Biochemist: The target is the RNA-binding protein KhpA from Thermorudis: MSGLIRYLASQLVERPDAIQIRSRRRGRAVIIRLSVAPDQLGKVIGREGRIARAMRTLLSIAAIRYGVHASLTIDDQIEPEQQPATEA

The starting nanobody, numbered sequentially along its chain, is: DVQLVESGGGLVQPGGSLRLSCAASGRTSSIYAMGWFRQAPGKEREFVVAIKGDRIPKDAVSLEGRFTISRDNAKNTVYLQINSLRPEDTAVYYCASTMVRLTGNYGPPDRYEYWGQGTLVTVSS

A model of the two together, with the target as the first chain:
């Protein structure tokens, strides 16, 4: 599922190698975090949120195949990983 | 998946006050920030103020002093208090929300994913 979001975001932004994607699973819930540069937010959100909603719809359809509930979080915080998450 | 409904607009006299409400429904637990915009006739939509959780970020205030945003988490409702109303405040006021986790720059409309239909505020002489 994170691969779907990486693919979609890479088609939308000017610098695909600068996007960051992280995922976390809690039972049947999967949270995917897409981080993009601040100047690229409009490209992944789209006019009136149309792109972001489309990505969330596609993600939810894919999540049915895996029997999970997936959510997409978008932010502009591109940070280096400082410590492995406790869920790893 | 979020619906926003504004209310509380109307006709007021200069110097008066008005409180606008924005009720959110749907997947409201995913909302990161909510804000207010306004659009006067013949003008572009203008950012007013935004709130993140129960906090107002420093860079989420466009108009000072007369416009105050607040939130009632129990009702998923955000309020805009407008004081000392002037004729130039006449506009359609829009509520907007986003699930995008912003670190700043709350003013551009392309940060906001969901929008209400607006409520008209008229300040007459």
């Amino acid at each position: 599922m994170s691969g779907l979001i990486r693919y979609l975001a890479s088609q939308l932004v000017e610098r695909p190698d600068a996007i960051q994607i992280r995922s976390r699973r809690r039972g049947r819930a999967v949270i995917i975090r897409l981080s993009v540069a601040p100047d690229q937010l409009g490209k992944v959100i789209g006019r009136e949120g149309r792109i972001a909603r489309a990505m969330r719809t596609l993600l939810s359809i894919a999540a049915i195949r895996y029997g999970v509930h997936a959510s997409l979080t978008i932010d502009d915080q591109i940070e280096p990983e400082q410590q492995p998450a406790t869920e790893a | 998946d979020v619906q926003l409904v504004e209310s509380g607009g109307g006709l007021v006299q200069p110097g008066g006050s008005l409180r606008l409400s924005c009720a959110a429904s749907g997947r409201t637990s995913s909302i990161y920030a909510m804000g207010w915009f306004r659009q006067a006739p013949g003008k572009e939509r203008e950012f007013v103020v935004a709130i993140k959780g129960d906090r107002i970020p420093k860079d989420a205030v466009s108009l000072e002093g007369r416009f105050t945003i607040s939130r009632d988490n129990a009702k998923n409702t955000v309020y805009l208090q407008i004081n000392s109303l002037r004729p130039e405040d006449t506009a359609v006021y829009y509520c907007a929300s986003t699930m995008v986790r912003l670190t700043g720059n709350y003013g551009p409309p392309d940060r906001y994913e969901y929008w209400g239909q607006g409520t008209l505020v008229t300040v007459s002489s």

Structural biologist: Every structure and binding effect we discuss is computed rather than measured.

Biochemist: Does R to H at position 111, in the binder's CDR3 loop, compromise predicted binding relative to the starting design?

Structural biologist: No, it's a predicted improvement, and we keep it. Both side chains rest against L41 on a target helix, while binder R101 loses contact with target D75. The compact ring may suit that leucine better than a long, charged chain.

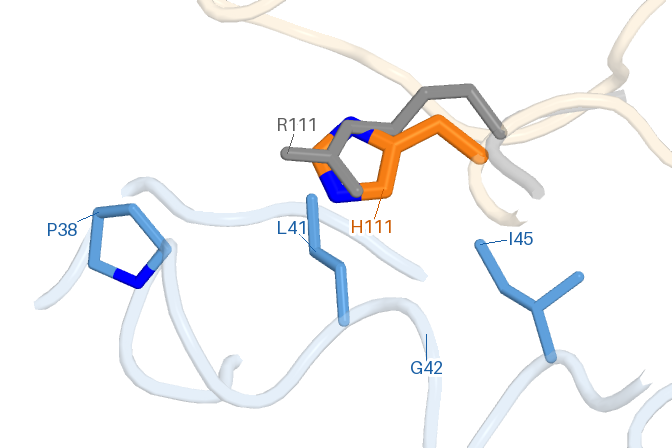
R to H at position 111 beside target P38, L41, G42 and I45, with the old side chain gray, the new orange and the target blue. Dashes in these pictures mark polar contacts in a single prediction; the description keeps to bonds found in a majority of the models.

Biochemist: Is the effect on affinity of T to K at position 103, plus Y to H at 114, positive, negative or null?

Structural biologist: Negative, as modelled. Lysine keeps the backbone hydrogen bond to target D76 but loses threonine's second bond there and its contact with Q77. Histidine only grazes target R53, where tyrosine packed. New contacts from binder R101 don't compensate, and either swap could be responsible.

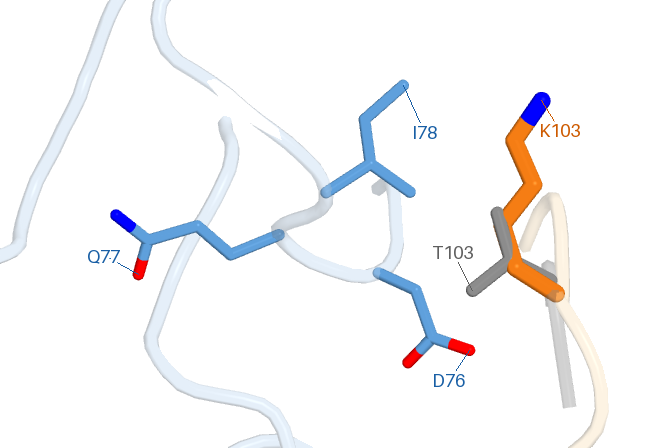
T to K at position 103, with target D76, Q77 and I78.

Biochemist: Does R to S at position 101, with D to R at 110, strengthen or weaken the complex?

Structural biologist: It's predicted to weaken it. Serine preserves the backbone pairing with I74 on the target's strand and adds contact with D75. Arginine lies against target G42, as aspartate did. These contacts don't explain the decline.

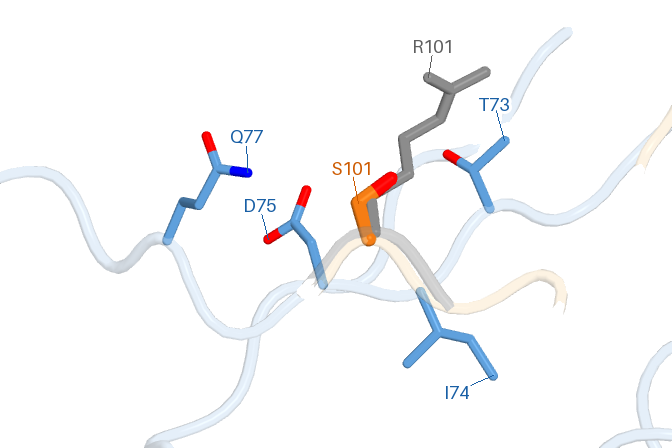
R to S at position 101, with target T73, I74, D75 and Q77.

Biochemist: Does D to S at position 110 alone disrupt association?

Structural biologist: No, predicted association is essentially unaffected, so the best design so far stands. Aspartate sits against target G42, whereas serine just brushes G42 and I45. The negative charge appears dispensable.

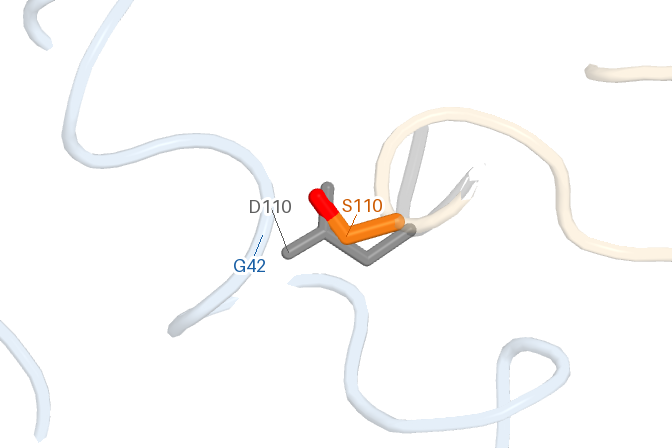
D to S at position 110, with target G42.

Biochemist: What is the expected outcome of V to I at position 100 with Y to G at 114?

Structural biologist: Probably much diminished binding, with no reliable placement on the target. Valine nestles among target L41, I45 and I74, a hydrophobic patch between helix and strand. Isoleucine may crowd it, but glycine also removes the ring against target R53 and loosens the backbone, so the cause is ambiguous.

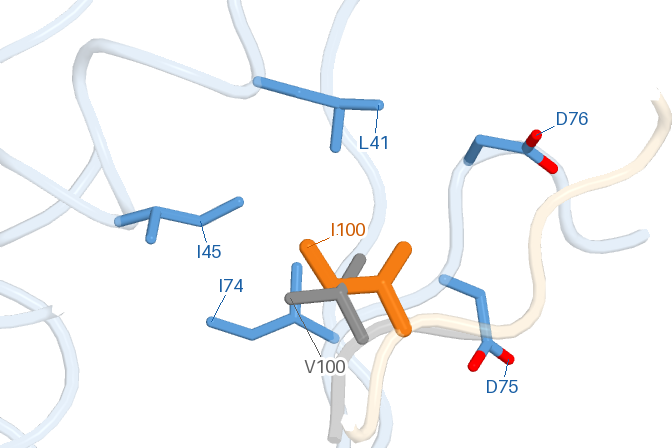
V to I at position 100, with target L41, I45 and I74.

Biochemist: Does G to A at position 104, with E to N at 113, make the binder less effective?

Structural biologist: Yes, far less effective in the prediction. Alanine gains a backbone hydrogen bond to target D76, but asparagine touches I45 and gives up glutamate's contact with G49 and salt bridge to R56. Other contacts shift: binder V100 leaves target L41, and binder R101 nears the like-charged target R33. I suspect the lost bridge, though the swaps aren't separated.

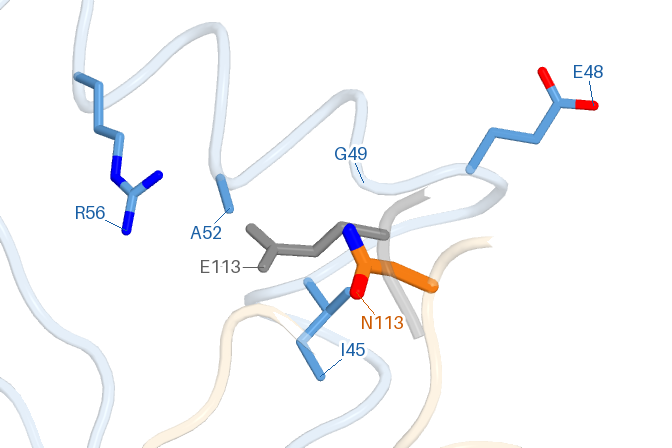
E to N at position 113, with target I45, G49 and R56.

Biochemist: Does R to P at position 101 compromise binding relative to the best design so far?

Structural biologist: Yes, severely, by prediction, and no trustworthy pose emerges. Arginine's backbone hydrogen-bonds to that of target I74. Proline lacks an amide hydrogen and restricts the chain, so it probably cannot pair with that strand.

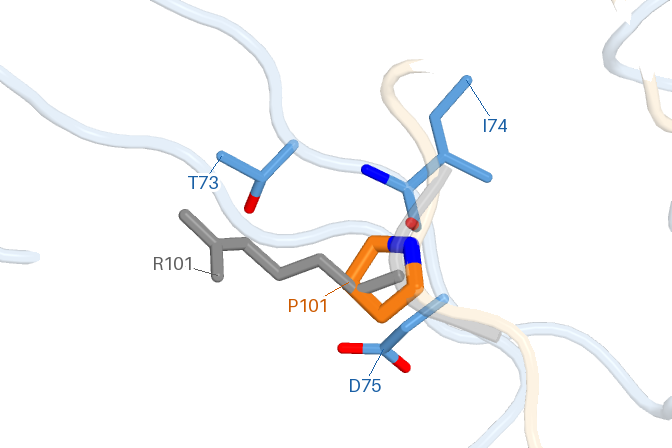
R to P at position 101, overlaid on the earlier design's pose, with target T73, I74 and D75.

Biochemist: Take R to K at position 101 with Y to F at 112. Is the effect positive, negative or null?

Structural biologist: Strongly negative for predicted affinity. The backbone bond from 101 moves from target I74 to D76, while either ring at 112 only skims target E48 and G49, phenylalanine also brushing I45. The strand pairing may have slipped, but I can't say which swap causes that.

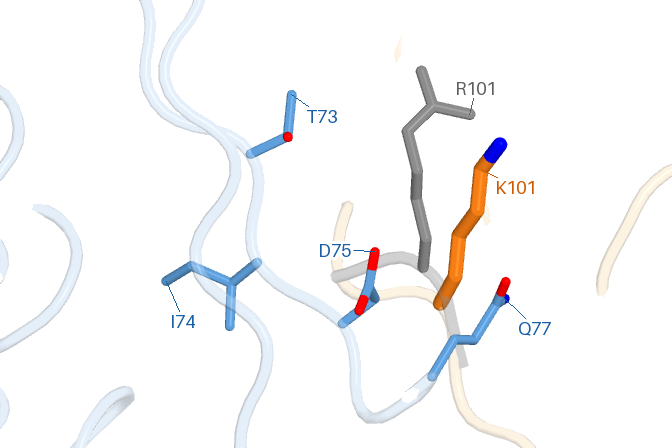
R to K at position 101, with target T73, I74, D75 and Q77.

Biochemist: Does R to H at position 101 strengthen or weaken the complex?

Structural biologist: Neither, as computed, and it isn't adopted. Histidine retains the backbone bond to target I74 and adds packing against T73 and D75. The backbone pairing seems to matter more here than arginine's charge.

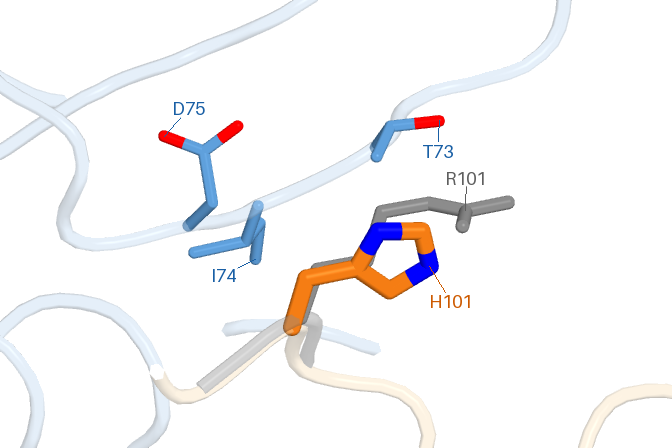
R to H at position 101, with target T73, I74 and D75.

Biochemist: Does H to K at position 111 disrupt association?

Structural biologist: Yes, the mutant is predicted to associate less well. Lysine still touches target L41, and binder R101 regains target D75. Like the original arginine, lysine is long and positive, which may suit this nonpolar spot poorly.

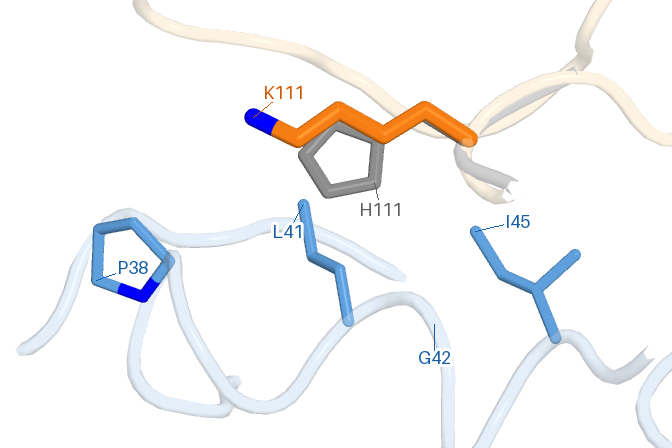
H to K at position 111, with target P38, L41, G42 and I45.

Biochemist: What should we expect from G to R at position 104 with Y to F at 114?

Structural biologist: Probably improved binding, so both swaps carry forward. Glycine hardly reached target D76, whereas arginine lies against P38 on the target helix. Phenylalanine has less contact with target R53 than tyrosine did, and binder R101 picks up target D75. The proline contact is a plausible benefit, but neither swap is isolated.

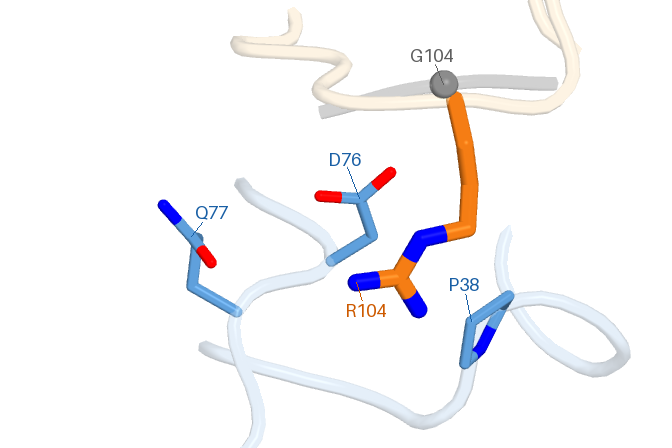
G to R at position 104, with target P38, D76 and Q77.

Biochemist: Does V to I at position 100, with F to I at 114, make that design less effective?

Structural biologist: Yes, predicted binding falls sharply. Isoleucine 100 meets the same target L41, I45 and I74 as valine, while 114 loses its faint touch on target R53. Such small contact changes don't explain so large a drop, though crowding or losing the ring might.

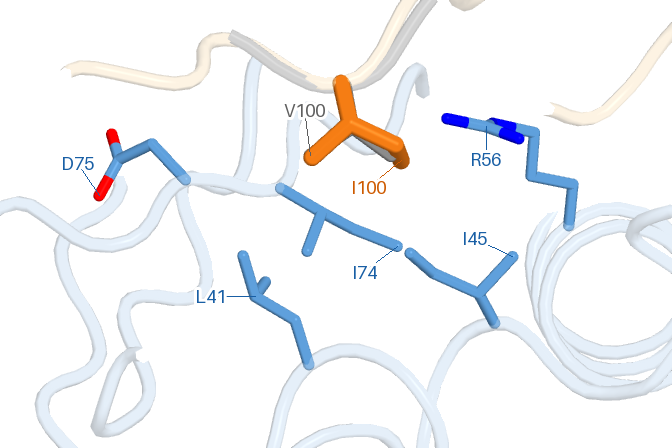
V to I at position 100, with target L41, I45, R56 and I74.

Biochemist: Does V to L at position 100 alone compromise binding?

Structural biologist: Yes, the predicted loss is large, with no dependable docking. Leucine is hydrophobic too, but longer and differently branched. Together with the isoleucine mutants, this suggests that target L41, I45 and I74 leave little room beyond valine.

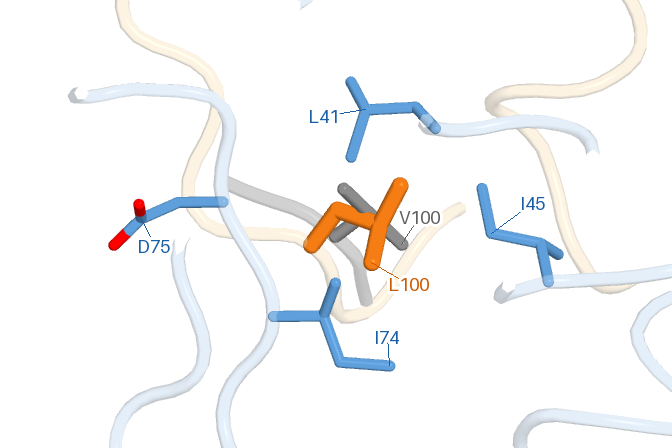
V to L at position 100, with target L41, I45 and I74.

Biochemist: Is T to I at position 103, with Y to E at 112, positive, negative or null?

Structural biologist: Strongly negative in the model, which finds no convincing pose. Isoleucine lacks the hydroxyl that threonine can offer target D76. Glutamate replaces a ring that lightly touched target E48 and G49, and could repel E48. Either might contribute.

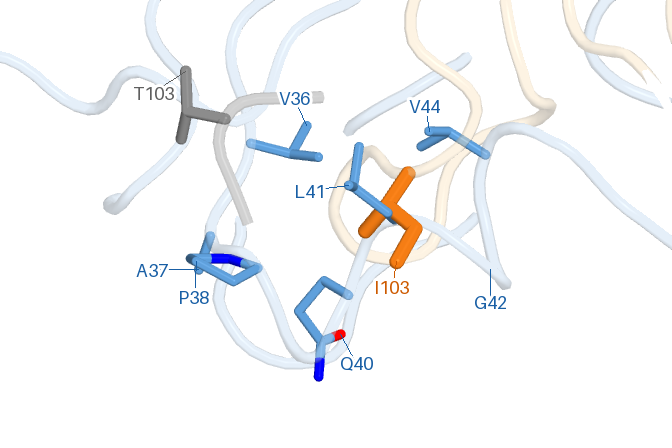
T to I at position 103, overlaid on the earlier design's pose, with target P38, L41 and G42.

Biochemist: Does H to Y at position 111 strengthen or weaken the complex?

Structural biologist: The prediction is a weaker complex. Tyrosine keeps the contact with target L41 and adds a hydrogen bond to the backbone of P38, but binder T103 loses its packing against target D76. The larger ring may nudge the loop out of place.

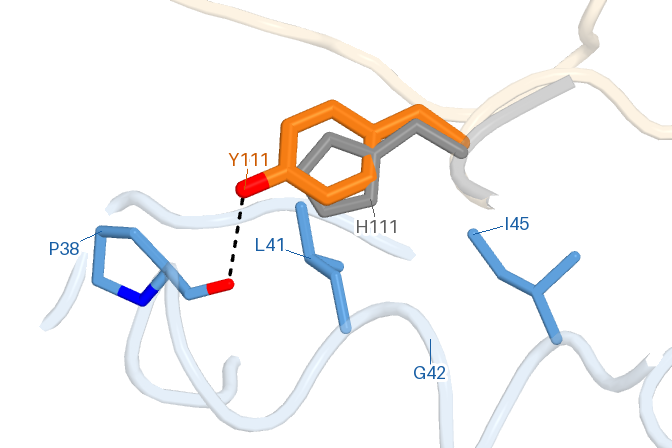
H to Y at position 111, with target P38, L41, G42 and I45.

Biochemist: Does M to E at position 99 disrupt association?

Structural biologist: No, computed association is about the same, so methionine stays. It scarcely touches target R56, whereas glutamate packs there and forms a salt bridge. Perhaps the cost of shedding water from the charges cancels the gain.

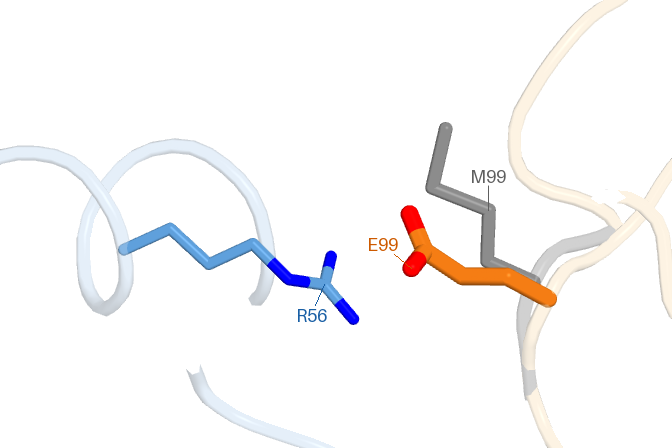
M to E at position 99, with target R56.

Biochemist: What is the expected outcome of D to L at position 110?

Structural biologist: Probably improved binding, and we keep it. Leucine maintains the contact with target G42 and also reaches R47 in the neighbouring loop. Since serine made no difference, the benefit likely comes from added nonpolar packing rather than from removing the charge.

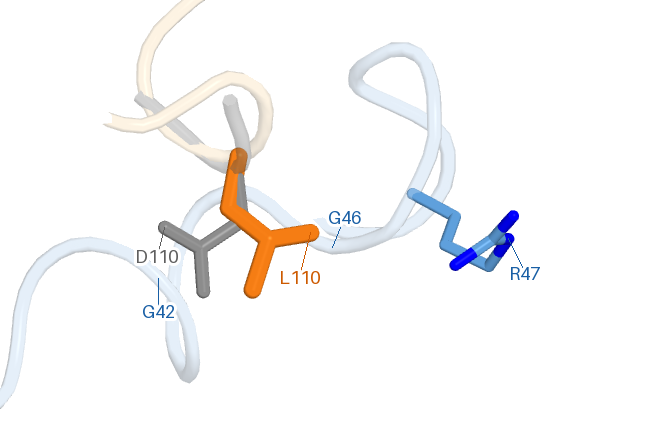
D to L at position 110, with target G42, G46 and R47.

Biochemist: Which design is best overall?

Structural biologist: The one carrying R104, L110, H111 and F114, predicted to bind far better than the start through a confidently modelled interface: DVQLVESGGGLVQPGGSLRLSCAASGRTSSIYAMGWFRQAPGKEREFVVAIKGDRIPKDAVSLEGRFTISRDNAKNTVYLQINSLRPEDTAVYYCASTMVRLTRNYGPPLHYEFWGQGTLVTVSS

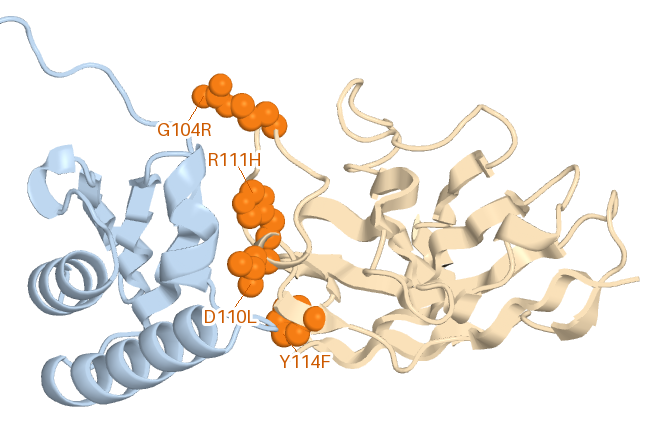
The final complex, with the target pale blue, the binder pale orange and the changed side chains as orange spheres.

Biochemist: So what does this target want from a binder?

Structural biologist: The predictions favor a CDR3 with valine at 100, fitted among target L41, I45 and I74, and a backbone at 101 that pairs with I74, carrying arginine or histidine. They favor histidine at 111 against target L41 and leucine at 110 against G42 and R47.

From combined swaps, with less certainty, they favor threonine at 103 bonding to target D76, glutamate at 113 bridging to R56, and arginine at 104, against P38, together with phenylalanine at 114. Binder framework residues D1 and W115 also meet target R53 and E48, respectively, but are untested.

They disfavor larger side chains at 100, proline at 101, and arginine, lysine or tyrosine at 111. An extra hydrogen bond or salt bridge alone doesn't guarantee better predicted binding.